User: The target is a START domain-containing protein from Aeromonas, and the binder is a 76-residue minibinder.
Target sequence: MLMEPQHKHKRSELSVMTRYAALVMALISFASWAGTWQLRQGDEGVMLWTQPHPPTSFQALRLEMRVNADPGALITVLRNTARHEEWLPQSREVRVLARSGPDDDLVYTRLASPWPVQDRELITRSHLSRRIDCGLTLEVWAEPNALPLHAGLFRIQESAGRWEALPQRDGSTLVRLETYTNPGNNLPGWLVNPIAIKAAVGSFKAIRRLMEAEPRVAATPGLLGSDPRCSAT
Starting binder sequence: NSDELTAVAILTIAILESIDEDDEEKRKKFIAIIAILIRILQNMSDDDLDEDEREYRKKLLKFLMKLLEKLKKKSQ

Folding the sequences together gives this model.
């Protein structure tokens, strides 16, 4: 009787608004990361910076370290799901859900917490690309709706990161991560942020050890090896 | 020390995520745990902490004291 074609109108408007929202969200995220990074005390060659990430009280983190390994070793370590606990000791399950070509993964990660803290779960998409300097970039972002929720777990809604592996003249690699994760809005940032910093620095030191254990001809996924500008490196 | 401070902070997160102010059994358990955490923070030596960690301990201690008072009020 009063079934107007309103959902045609709303679907069309929602689709356009969704595309604009995604672009605006990306621009807002870049603007937040383009703000002033504050250097914090480093540890064992791991440099750390923090940046406010409004509207939440959780901080964005930037970490850097120099690693005596090839750039591809970073990707080998990050994608080795069999050894995920060695650099992310809270992880209990890491499972590749899908691969969209050789450069994109969709990954499920479950992070154990001490009882009675709710375990976290995180679903992330990643995209691997080659930099103009022939280094590597791995962009990672949450896709929280890719699976149904699991009872008793907290699904991380907001997480993004960008890994970079930058070849250096001396044959080492500069590893960089810029990342933000909202662990849950019921937690104050002042409580969580120092814990997140310690965990990130610990992970970076572990990643350095794992990368340096890789052979110098470590299998980069081979997914980016077809760029003739970079085959000589 | 710094590891004890981190452990207290993680346990504080655990309490915040599990707390149900209307569940008297949980409230009683958390009152006891919070009292222990406050004691640990009060007895922690400044010599083992840098300036940022000393500020973090102070803030965490103040927070736990307020939380303890709130939970005791609800218990009667």
């Amino acid at each position: 009787m009063l079934m107007e074609p309103q959902h045609k109108h709303k679907r069309s408007e929602l689709s356009v608004m969704t595309r604009y929202a995604a672009l605006v969200m990306a621009l807002i995220s870049f603007a937040s990361w383009a703000g002033t990074w504050q250097l914090r005390q480093g540890d064992e060659g791991v440099m750390l910076w923090t940046q406010p990430h409004p509207p939440t009280s959780f901080q964005a983190l930037r970490l850097e370290m120099r690693v005596n390994a090839d750039p591809g070793a970073l990707i080998t370590v990050l994608r080795n799901t069999a050894r995920h606990e060695e650099w992310l000791p809270q992880s209990r399950e890491v499972r590749v859900l899908a691969r969209s070509g050789p450069d994109d993964d969709l990954v499920y990660t479950r992070l154990a917490s001490p009882w009675p803290v709710q375990d976290r779960e995180l679903i992330t998409r990643s995209h691997l690309s080659r930099r103009i300097d022939c280094g590597l970039t791995l962009e990672v972002w949450a896709e929280p709706n890719a699976l149904p929720l699991h009872a008793g777990l907290f699904r991380i809604q907001e997480s993004a990161g960008r890994w970079e592996a930058l070849p250096q003249r001396d044959g080492s690699t500069l590893v960089r991560l810029e990342t933000y994760t909202n662990p849950g809005n019921n937690l104050p940032g002042w409580l969580v942020n120092p814990i997140a910093i310690k965990a990130a620095v610990g992970s970076f030191k572990a990643i350095r050890r794992l990368m340096e254990a890789e052979p110098r001809v470590a299998a980069t996924p081979g997914l980016l090896g077809s760029d003739p500008r970079c085959s000589a490196t | 020390n710094s590891d004890e401070l981190t452990a207290v902070a993680i346990l504080t997160i655990a309490i915040l995520e599990s707390i149900d102010e209307d569940d008297e059994e949980k409230r009683k358990k958390f009152i006891a745990i919070i009292a222990i955490l406050i004691r640990i923070l009060q007895n922690m030596s400044d010599d083992d902490l840098d300036e940022d960690e000393r500020e973090y301990r102070k803030k965490l201690l103040k927070f736990l004291m307020k939380l303890l008072e709130k939970l005791k009020k609800k218990s009667q």
The binding effects described here are computational inferences, not experimental observations, and the structures are computed too. Trial 1 makes three changes to the starting design: A9E and S18L on helix 1, and Y56E on helix 3. What happens?

Expert: The variant is expected to be a much weaker binder, so the starting design remains the working design. There, A9 packs against the target's I195, S18 hydrogen-bonds to the backbone of P116, and Y56 lies against W190, L191 and P194 while bonding to the backbone of L191. The model finds no reliable placement for the variant, so its new contacts can't be read. A likely problem is that two of the changes put negative charge where the target offers mostly greasy surface, though the three can't be separated.

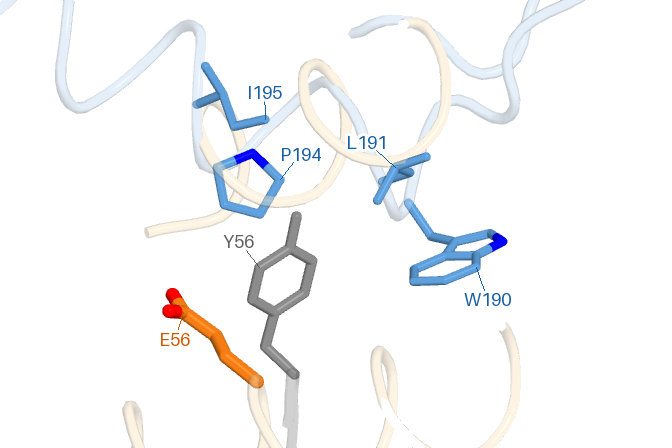
Trial 1: Y56E laid onto the earlier design's pose, with the old side chain gray, the new one orange, and the target's W190, L191, P194 and I195 blue. Only one of the repeated predictions is pictured each time, with dashes for its possible hydrogen bonds; the text counts only contacts that most of the models share.

User: Trial 2 trims two helix 1 side chains, I13V and A14G, and adds K29R on helix 2. Does that help or hurt?

Expert: Predicted affinity increases, and all three changes are carried forward. I13 packs on the target's L187, L191 and V192; V13 keeps the first two and gives up V192. A14 rests on P116 and V117, which G14 only grazes. Neither K29 nor R29 has a steady contact, but I33, also on helix 2, now packs on W115. Perhaps the slimmer side chains let the binder settle better against the target, but the trial doesn't show which change matters.

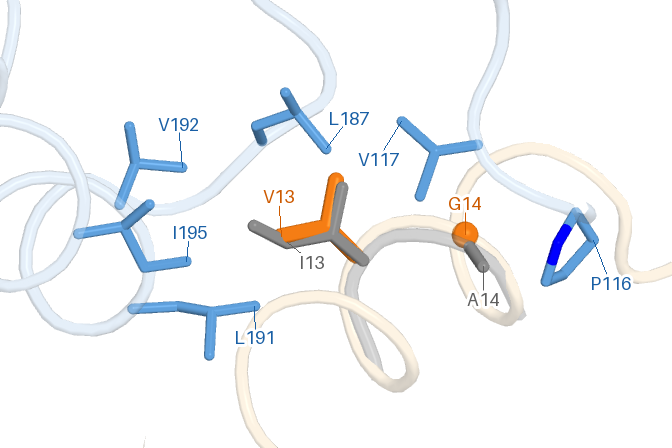
Trial 2: I13V and A14G beside the target's P116, V117, L187, L191, V192 and I195.

User: In trial 3, the working design gets G14M and E17T, both on helix 1. What does the prediction say?

Expert: It is predicted to bind more weakly, so neither change is kept. M14 does gain packing on the target's V117. E17, however, forms a salt bridge with R120 and a hydrogen bond to the backbone of Q118. T17 still hydrogen-bonds to R120 and packs on it and L187, but it has no charge to pair with the arginine, which may be part of the cost. Farther along, the salt bridge from the binder's D3 to K198 also disappears.

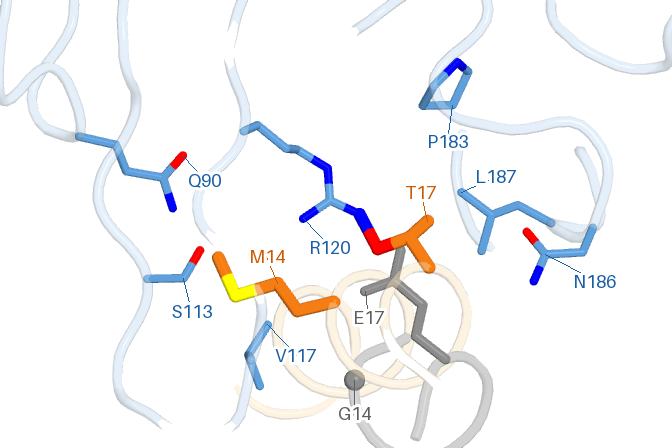
Trial 3: E17T and G14M beside the target's Q90, S113, V117, R120, P183, N186 and L187.

User: Trial 4 makes V13I, G14A and R29K, which restore the starting residues at those positions, plus E53K on helix 3. Where does that land?

Expert: Predicted affinity is much lower, and the working design stands. I13 regains the target's V192 alongside L187 and L191, A14 makes only slight contact with P116 and V117, and positions 29 and 53 have no steady contact before or after. What goes missing is elsewhere: S2's hydrogen bonds to K198 and S18's bond to the backbone of P116. The extra bulk at 13 and 14 may disturb the fit, but the contacts don't fully explain so large a drop, and E53K could contribute.

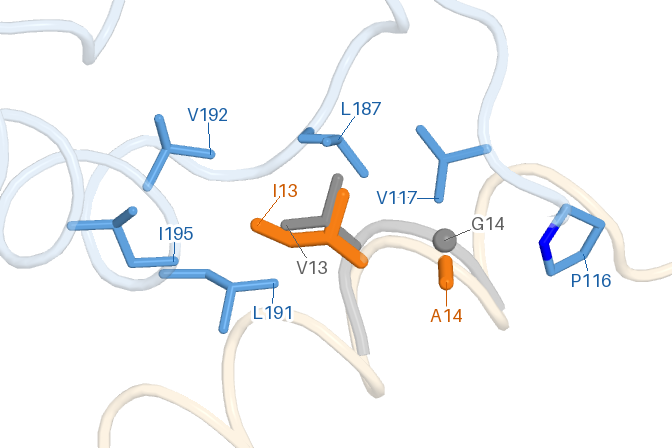
Trial 4: V13I and G14A beside the target's P116, V117, L187, L191, V192 and I195.

User: Trial 5 combines D3V and I15Y on helix 1 with F63L on helix 3. What is the effect?

Expert: These changes are expected to reduce affinity greatly, and none is kept. D3 pairs with the target's K198, and V3 has no steady contact there. Y15 only skims P116, just as I15 does. L63 still packs on W190, but without an aromatic ring. T12 also loses its packing on L191. The clearest likely cost is the missing negative charge opposite K198, though the trial doesn't isolate it.

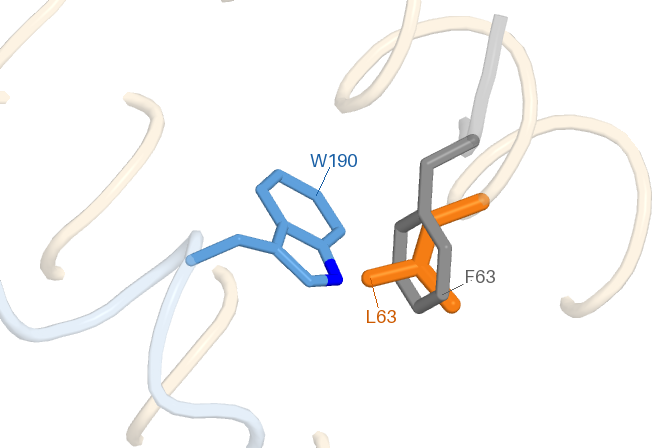
Trial 5: F63L beside the target's W190.

User: Trial 6 changes the binder's first helix and the loop before it: S2Q, I15V and E17K. How does it compare?

Expert: It is expected to be a weaker binder than the working design, which stays in place. S2 hydrogen-bonds to the target's K198, while Q2 merely brushes it. V15 has as little contact as I15. K17 packs on F154 and L187 and bonds to the backbone of P183, but it replaces E17's salt bridge with a positive charge close to the positive R120. That repulsion is a plausible reason for the decline, although D3's salt bridge to K198 is lost as well.

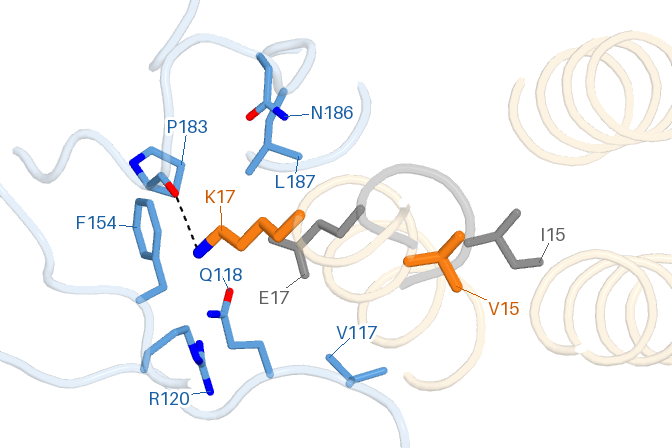
Trial 6: E17K and I15V beside the target's V117, Q118, R120, F154, P183, N186 and L187.

User: Trial 7 brings V13I and S18L on helix 1 together with F63R on helix 3. Better or worse?

Expert: Predicted affinity decreases sharply, so the working design is unchanged. I13 packs on the target's V117, L187, L191 and V192, more than V13 reaches. L18 packs on P116 but can't make S18's hydrogen bond to that residue's backbone. R63 still lies against W190. D3's salt bridge and S2's backbone hydrogen bond, both to K198, are gone. Added greasy contact evidently doesn't make up for whatever is lost, perhaps including those polar links.

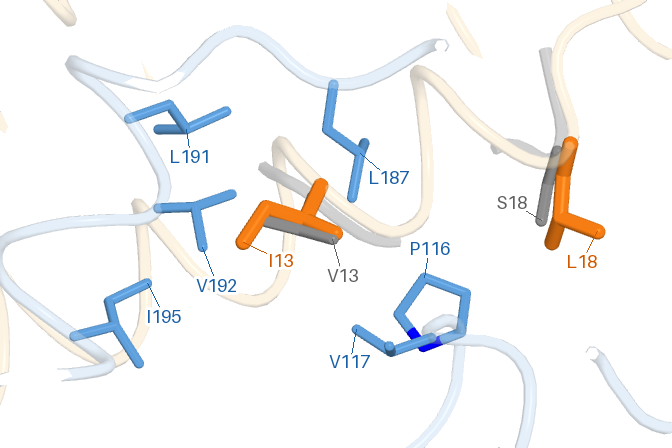
Trial 7: V13I and S18L beside the target's P116, V117, L187, L191, V192 and I195.

User: Trial 8 tries one change on each helix: S18V, I33L and Y56F. What comes of it?

Expert: The variant is predicted to bind more weakly, and the changes are dropped. V18 packs on the target's P116 but loses S18's hydrogen bond to its backbone. L33 no longer reaches W115, where I33 packs. F56 keeps Y56's packing on W190, L191 and P194 but, lacking the hydroxyl, not the hydrogen bond to the backbone of L191. Two polar links vanish with these side chains, which probably hurts, but their shares can't be told apart.

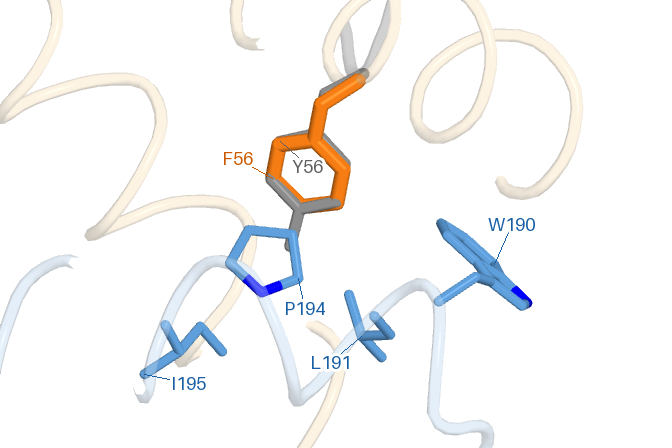
Trial 8: Y56F beside the target's W190, L191, P194 and I195.

User: Trial 9 makes S18N on helix 1 and L60I on helix 3. What is the result?

Expert: These changes are expected to enhance affinity, and both enter the working design. N18 keeps the hydrogen bond to the backbone of the target's P116, since asparagine is polar as serine is. L60 packs on W190; I60 does so too and adds L191. The gain fits a preserved polar link plus slightly wider greasy contact, without showing which counts more.

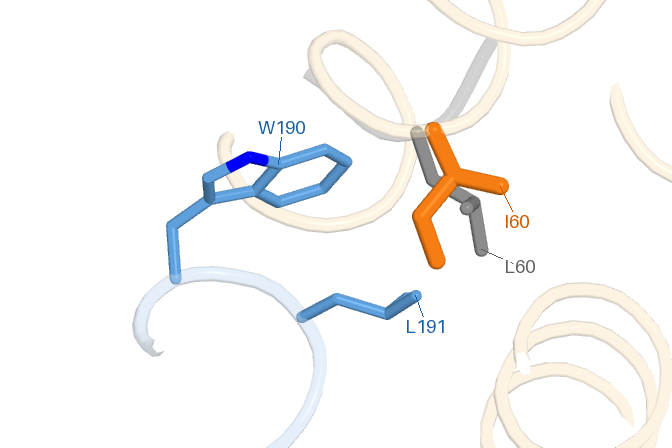
Trial 9: L60I beside the target's W190 and L191.

User: Trial 10 changes the first residue, N1M, and three positions on helix 2: I34S, I36K and L37N. What now?

Expert: Predicted affinity is higher again, and all four changes are carried forward. N1 has no steady contact, whereas M1 packs on the target's P194 and K198 and forms a backbone hydrogen bond to K198. Positions 34, 36 and 37 don't touch the target before or after. Nearby on helix 2, R29 and F30 gain packing on W115, while S2 and T6 lose hydrogen bonds to K198. Methionine's long, greasy side chain is a reasonable source of the gain, but the helix 2 changes could also contribute.

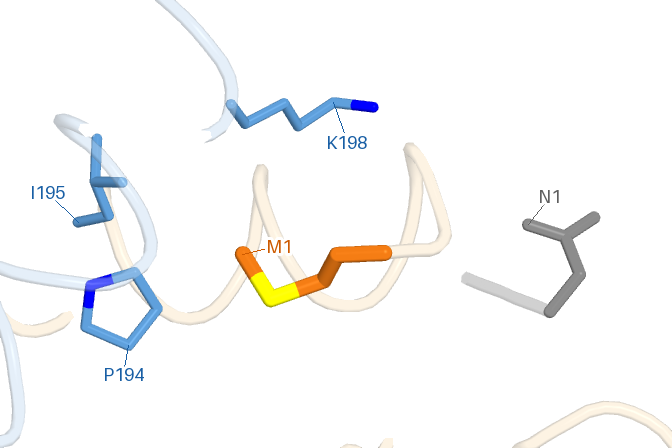
Trial 10: N1M, with the old binder laid onto the new pose, beside the target's P194, I195 and K198.

User: Trial 11 replaces three polar residues on helix 1: D3Y, E17A and N18L. How does that fare?

Expert: It is expected to be a far weaker binder, so the working design holds. Y3 has no steady contact in place of D3's salt bridge to the target's K198. A17 just touches N186 and L187, losing both the salt bridge to R120 and the bond to the backbone of Q118. L18 packs on P116 without N18's hydrogen bond. Losing two negative charges that face positive target residues probably matters, though all three changes come together.

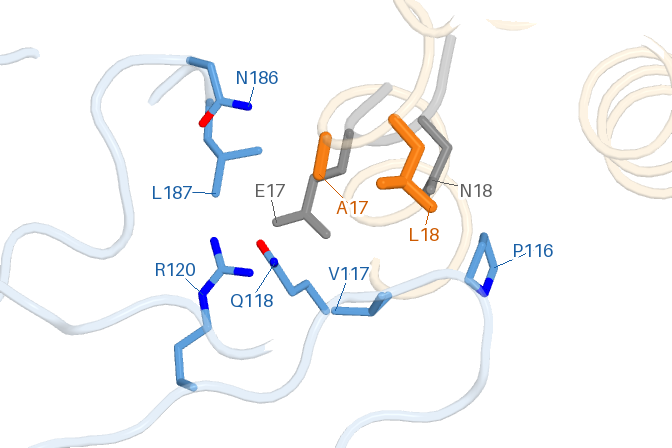
Trial 11: E17A and N18L beside the target's P116, V117, Q118, R120, N186 and L187.

User: Trial 12 makes S2N in the first loop, A9S and E17N on helix 1, and F30Y on helix 2. Are they tolerated?

Expert: Not according to the model: predicted affinity drops by a large amount, and nothing is kept. S9 still packs on the target's I195, and Y30 still packs on W115 and P116. N2 loses the slight contact S2 has with K198. The biggest visible difference is at 17, where N17 hydrogen-bonds to N186 but no longer pairs with R120. An uncharged side chain can't replace that salt bridge, a likely but unisolated cause.

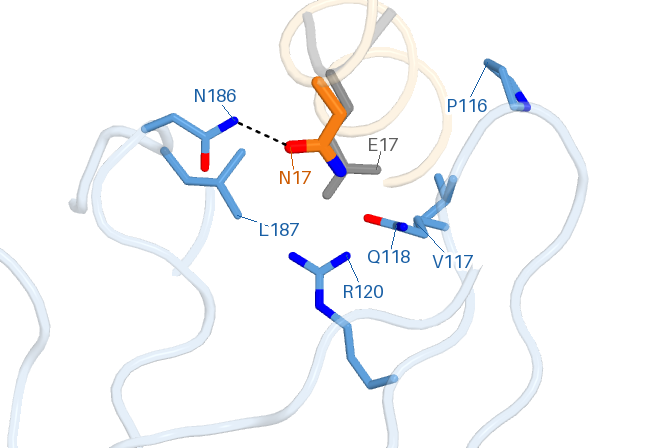
Trial 12: E17N beside the target's P116, V117, Q118, R120, N186 and L187.

User: Trial 13 spreads four changes across the binder: D3E on helix 1, F30L on helix 2, and Y56H and K72I on helix 3. What does it do?

Expert: Predicted affinity is about the same, so the working design stays as it is. E3 keeps the salt bridge to the target's K198, as its matching charge would suggest. L30 still packs on W115 and P116, and residue 72 has no steady contact either way. H56 keeps only W190, losing L191, P194 and the hydrogen bond. That loss doesn't show in the overall result; another change may offset it.

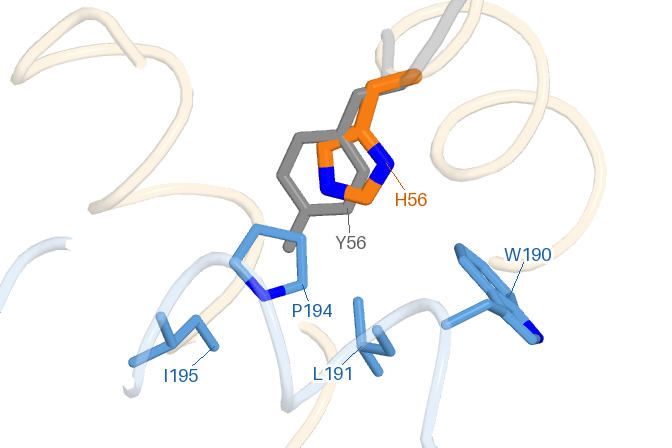
Trial 13: Y56H beside the target's W190, L191, P194 and I195.

User: Trial 14 makes A9N, I15Q and E17K on helix 1, with Y56F on helix 3. What is predicted?

Expert: The variant is predicted to bind much more weakly, and the changes are set aside. No trustworthy pose emerges, so the new contacts are unknown. The working design has A9 on the target's I195, I15 barely at P116, E17 paired with R120, and Y56 on W190, L191 and P194. Reversing the charge at 17 is a probable liability next to R120, but it is one change among four.

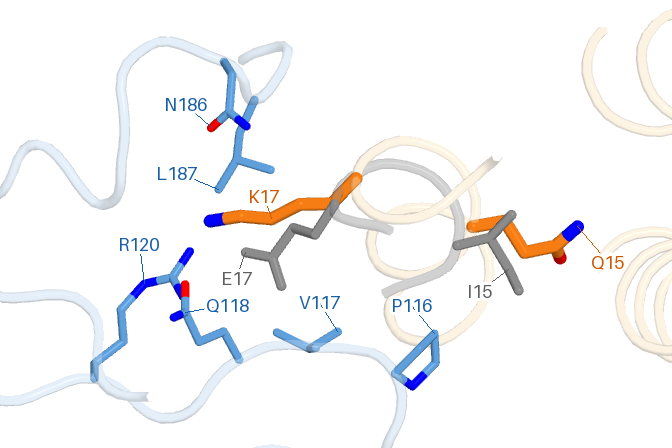
Trial 14: E17K and I15Q beside the target's P116, V117, Q118, R120, N186 and L187.

User: Trial 15 puts larger aromatics at two positions, L16Y on helix 1 and Y56W on helix 3, along with R29K on helix 2. Any change?

Expert: Essentially none: predicted affinity holds level, and the working design is retained. Y16 keeps L16's packing on the target's L187, loses P188, and gains a hydrogen bond to the backbone of N186. K29 packs on W115 as R29 does. W56 trades L191 for I195, keeps W190 and P194, and bonds to the backbone of W190 instead of L191. Contacts lost and gained seem roughly to balance.

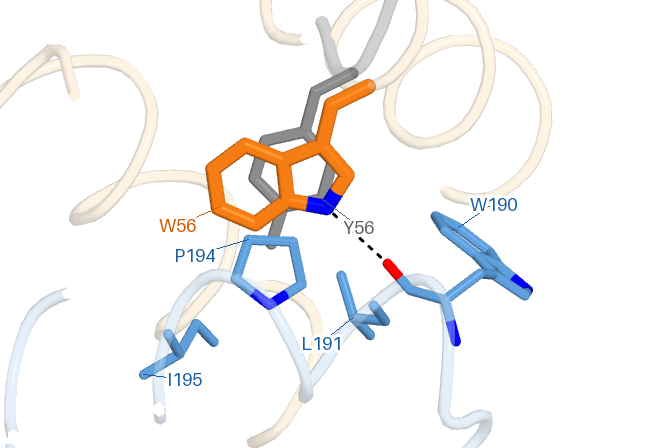
Trial 15: Y56W beside the target's W190, L191, P194 and I195.

User: Trial 16 makes A9L, I10V and N18S on helix 1, and K59S on helix 3. What is the outcome?

Expert: Predicted affinity is far lower, so these changes are rejected. L9 still packs on the target's I195, but V10 keeps only I195 and loses P114. S18 barely meets P116 instead of hydrogen-bonding to its backbone, and S59 loses K59's packing on W190. Y56 also loses its packing on L191. Shorter side chains at 10 and 59 reach less of the target, which may explain part of the drop.

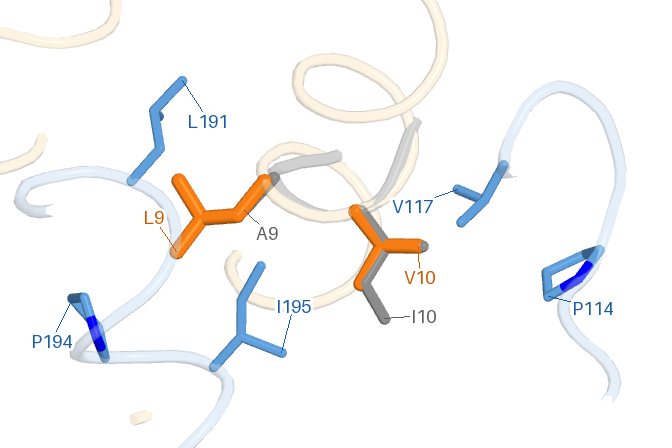
Trial 16: I10V and A9L beside the target's P114, V117, L191, P194 and I195.

User: Which design is best overall, and what does this target want from a binder?

Expert: The best is the design from trial 10, which is expected to bind much more tightly than the starting one.
Final binder sequence: MSDELTAVAILTVGILENIDEDDEEKRKRFIAISAKNIRILQNMSDDDLDEDEREYRKKILKFLMKLLEKLKKKSQ

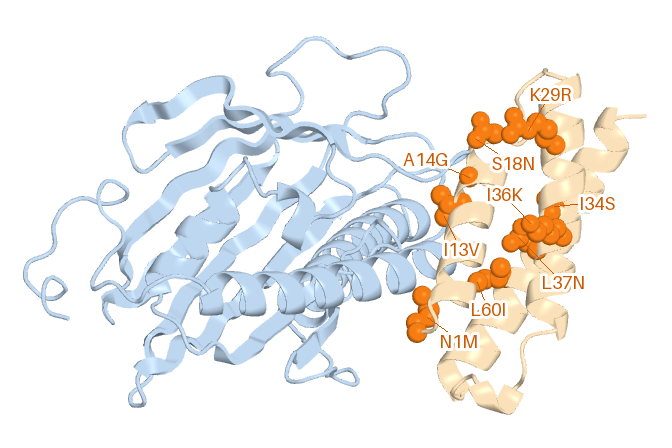
The whole final complex, with the target pale blue, the binder pale orange, and the side chains that differ from the start shown as orange spheres.

The predictions favor negative charge at two places on helix 1. E17 faces the target's R120, and every trial that replaces it, with T, K, A or N, is predicted to be weaker. Position 3 faces K198: D3 serves well, E3 appears in a trial that holds level, and V3 and Y3 appear in much weaker variants. Other changes accompany each of these, so the evidence is consistent rather than isolated.

Position 18 favors a small polar side chain that can hydrogen-bond to the backbone of P116. N18 is in the best design, while L18 and V18 appear only in variants predicted to be weaker. Position 9 seems to want alanine against I195, since E, S, N and L all occur in much weaker variants. At 13 and 14, slim V and G are favored over I13 and over A14 or M14.

Helix 3 needs to cover W190, with K59, I60 and F63 in the best design. Position 56 suits an aromatic residue: Y56 is kept, and W56 and H56 occur in level trials, so its exact hydrogen bond may not be essential, though F56 appears only in weaker variants. E56 looks like a poor choice. On helix 2, R29, F30 and I33 cover W115, and a greasy M1 is favored beside P194 and K198.

Above all, the predictions favor keeping the charge pairs with R120 and K198, and the polar link at P116, over gaining extra greasy contact in their place.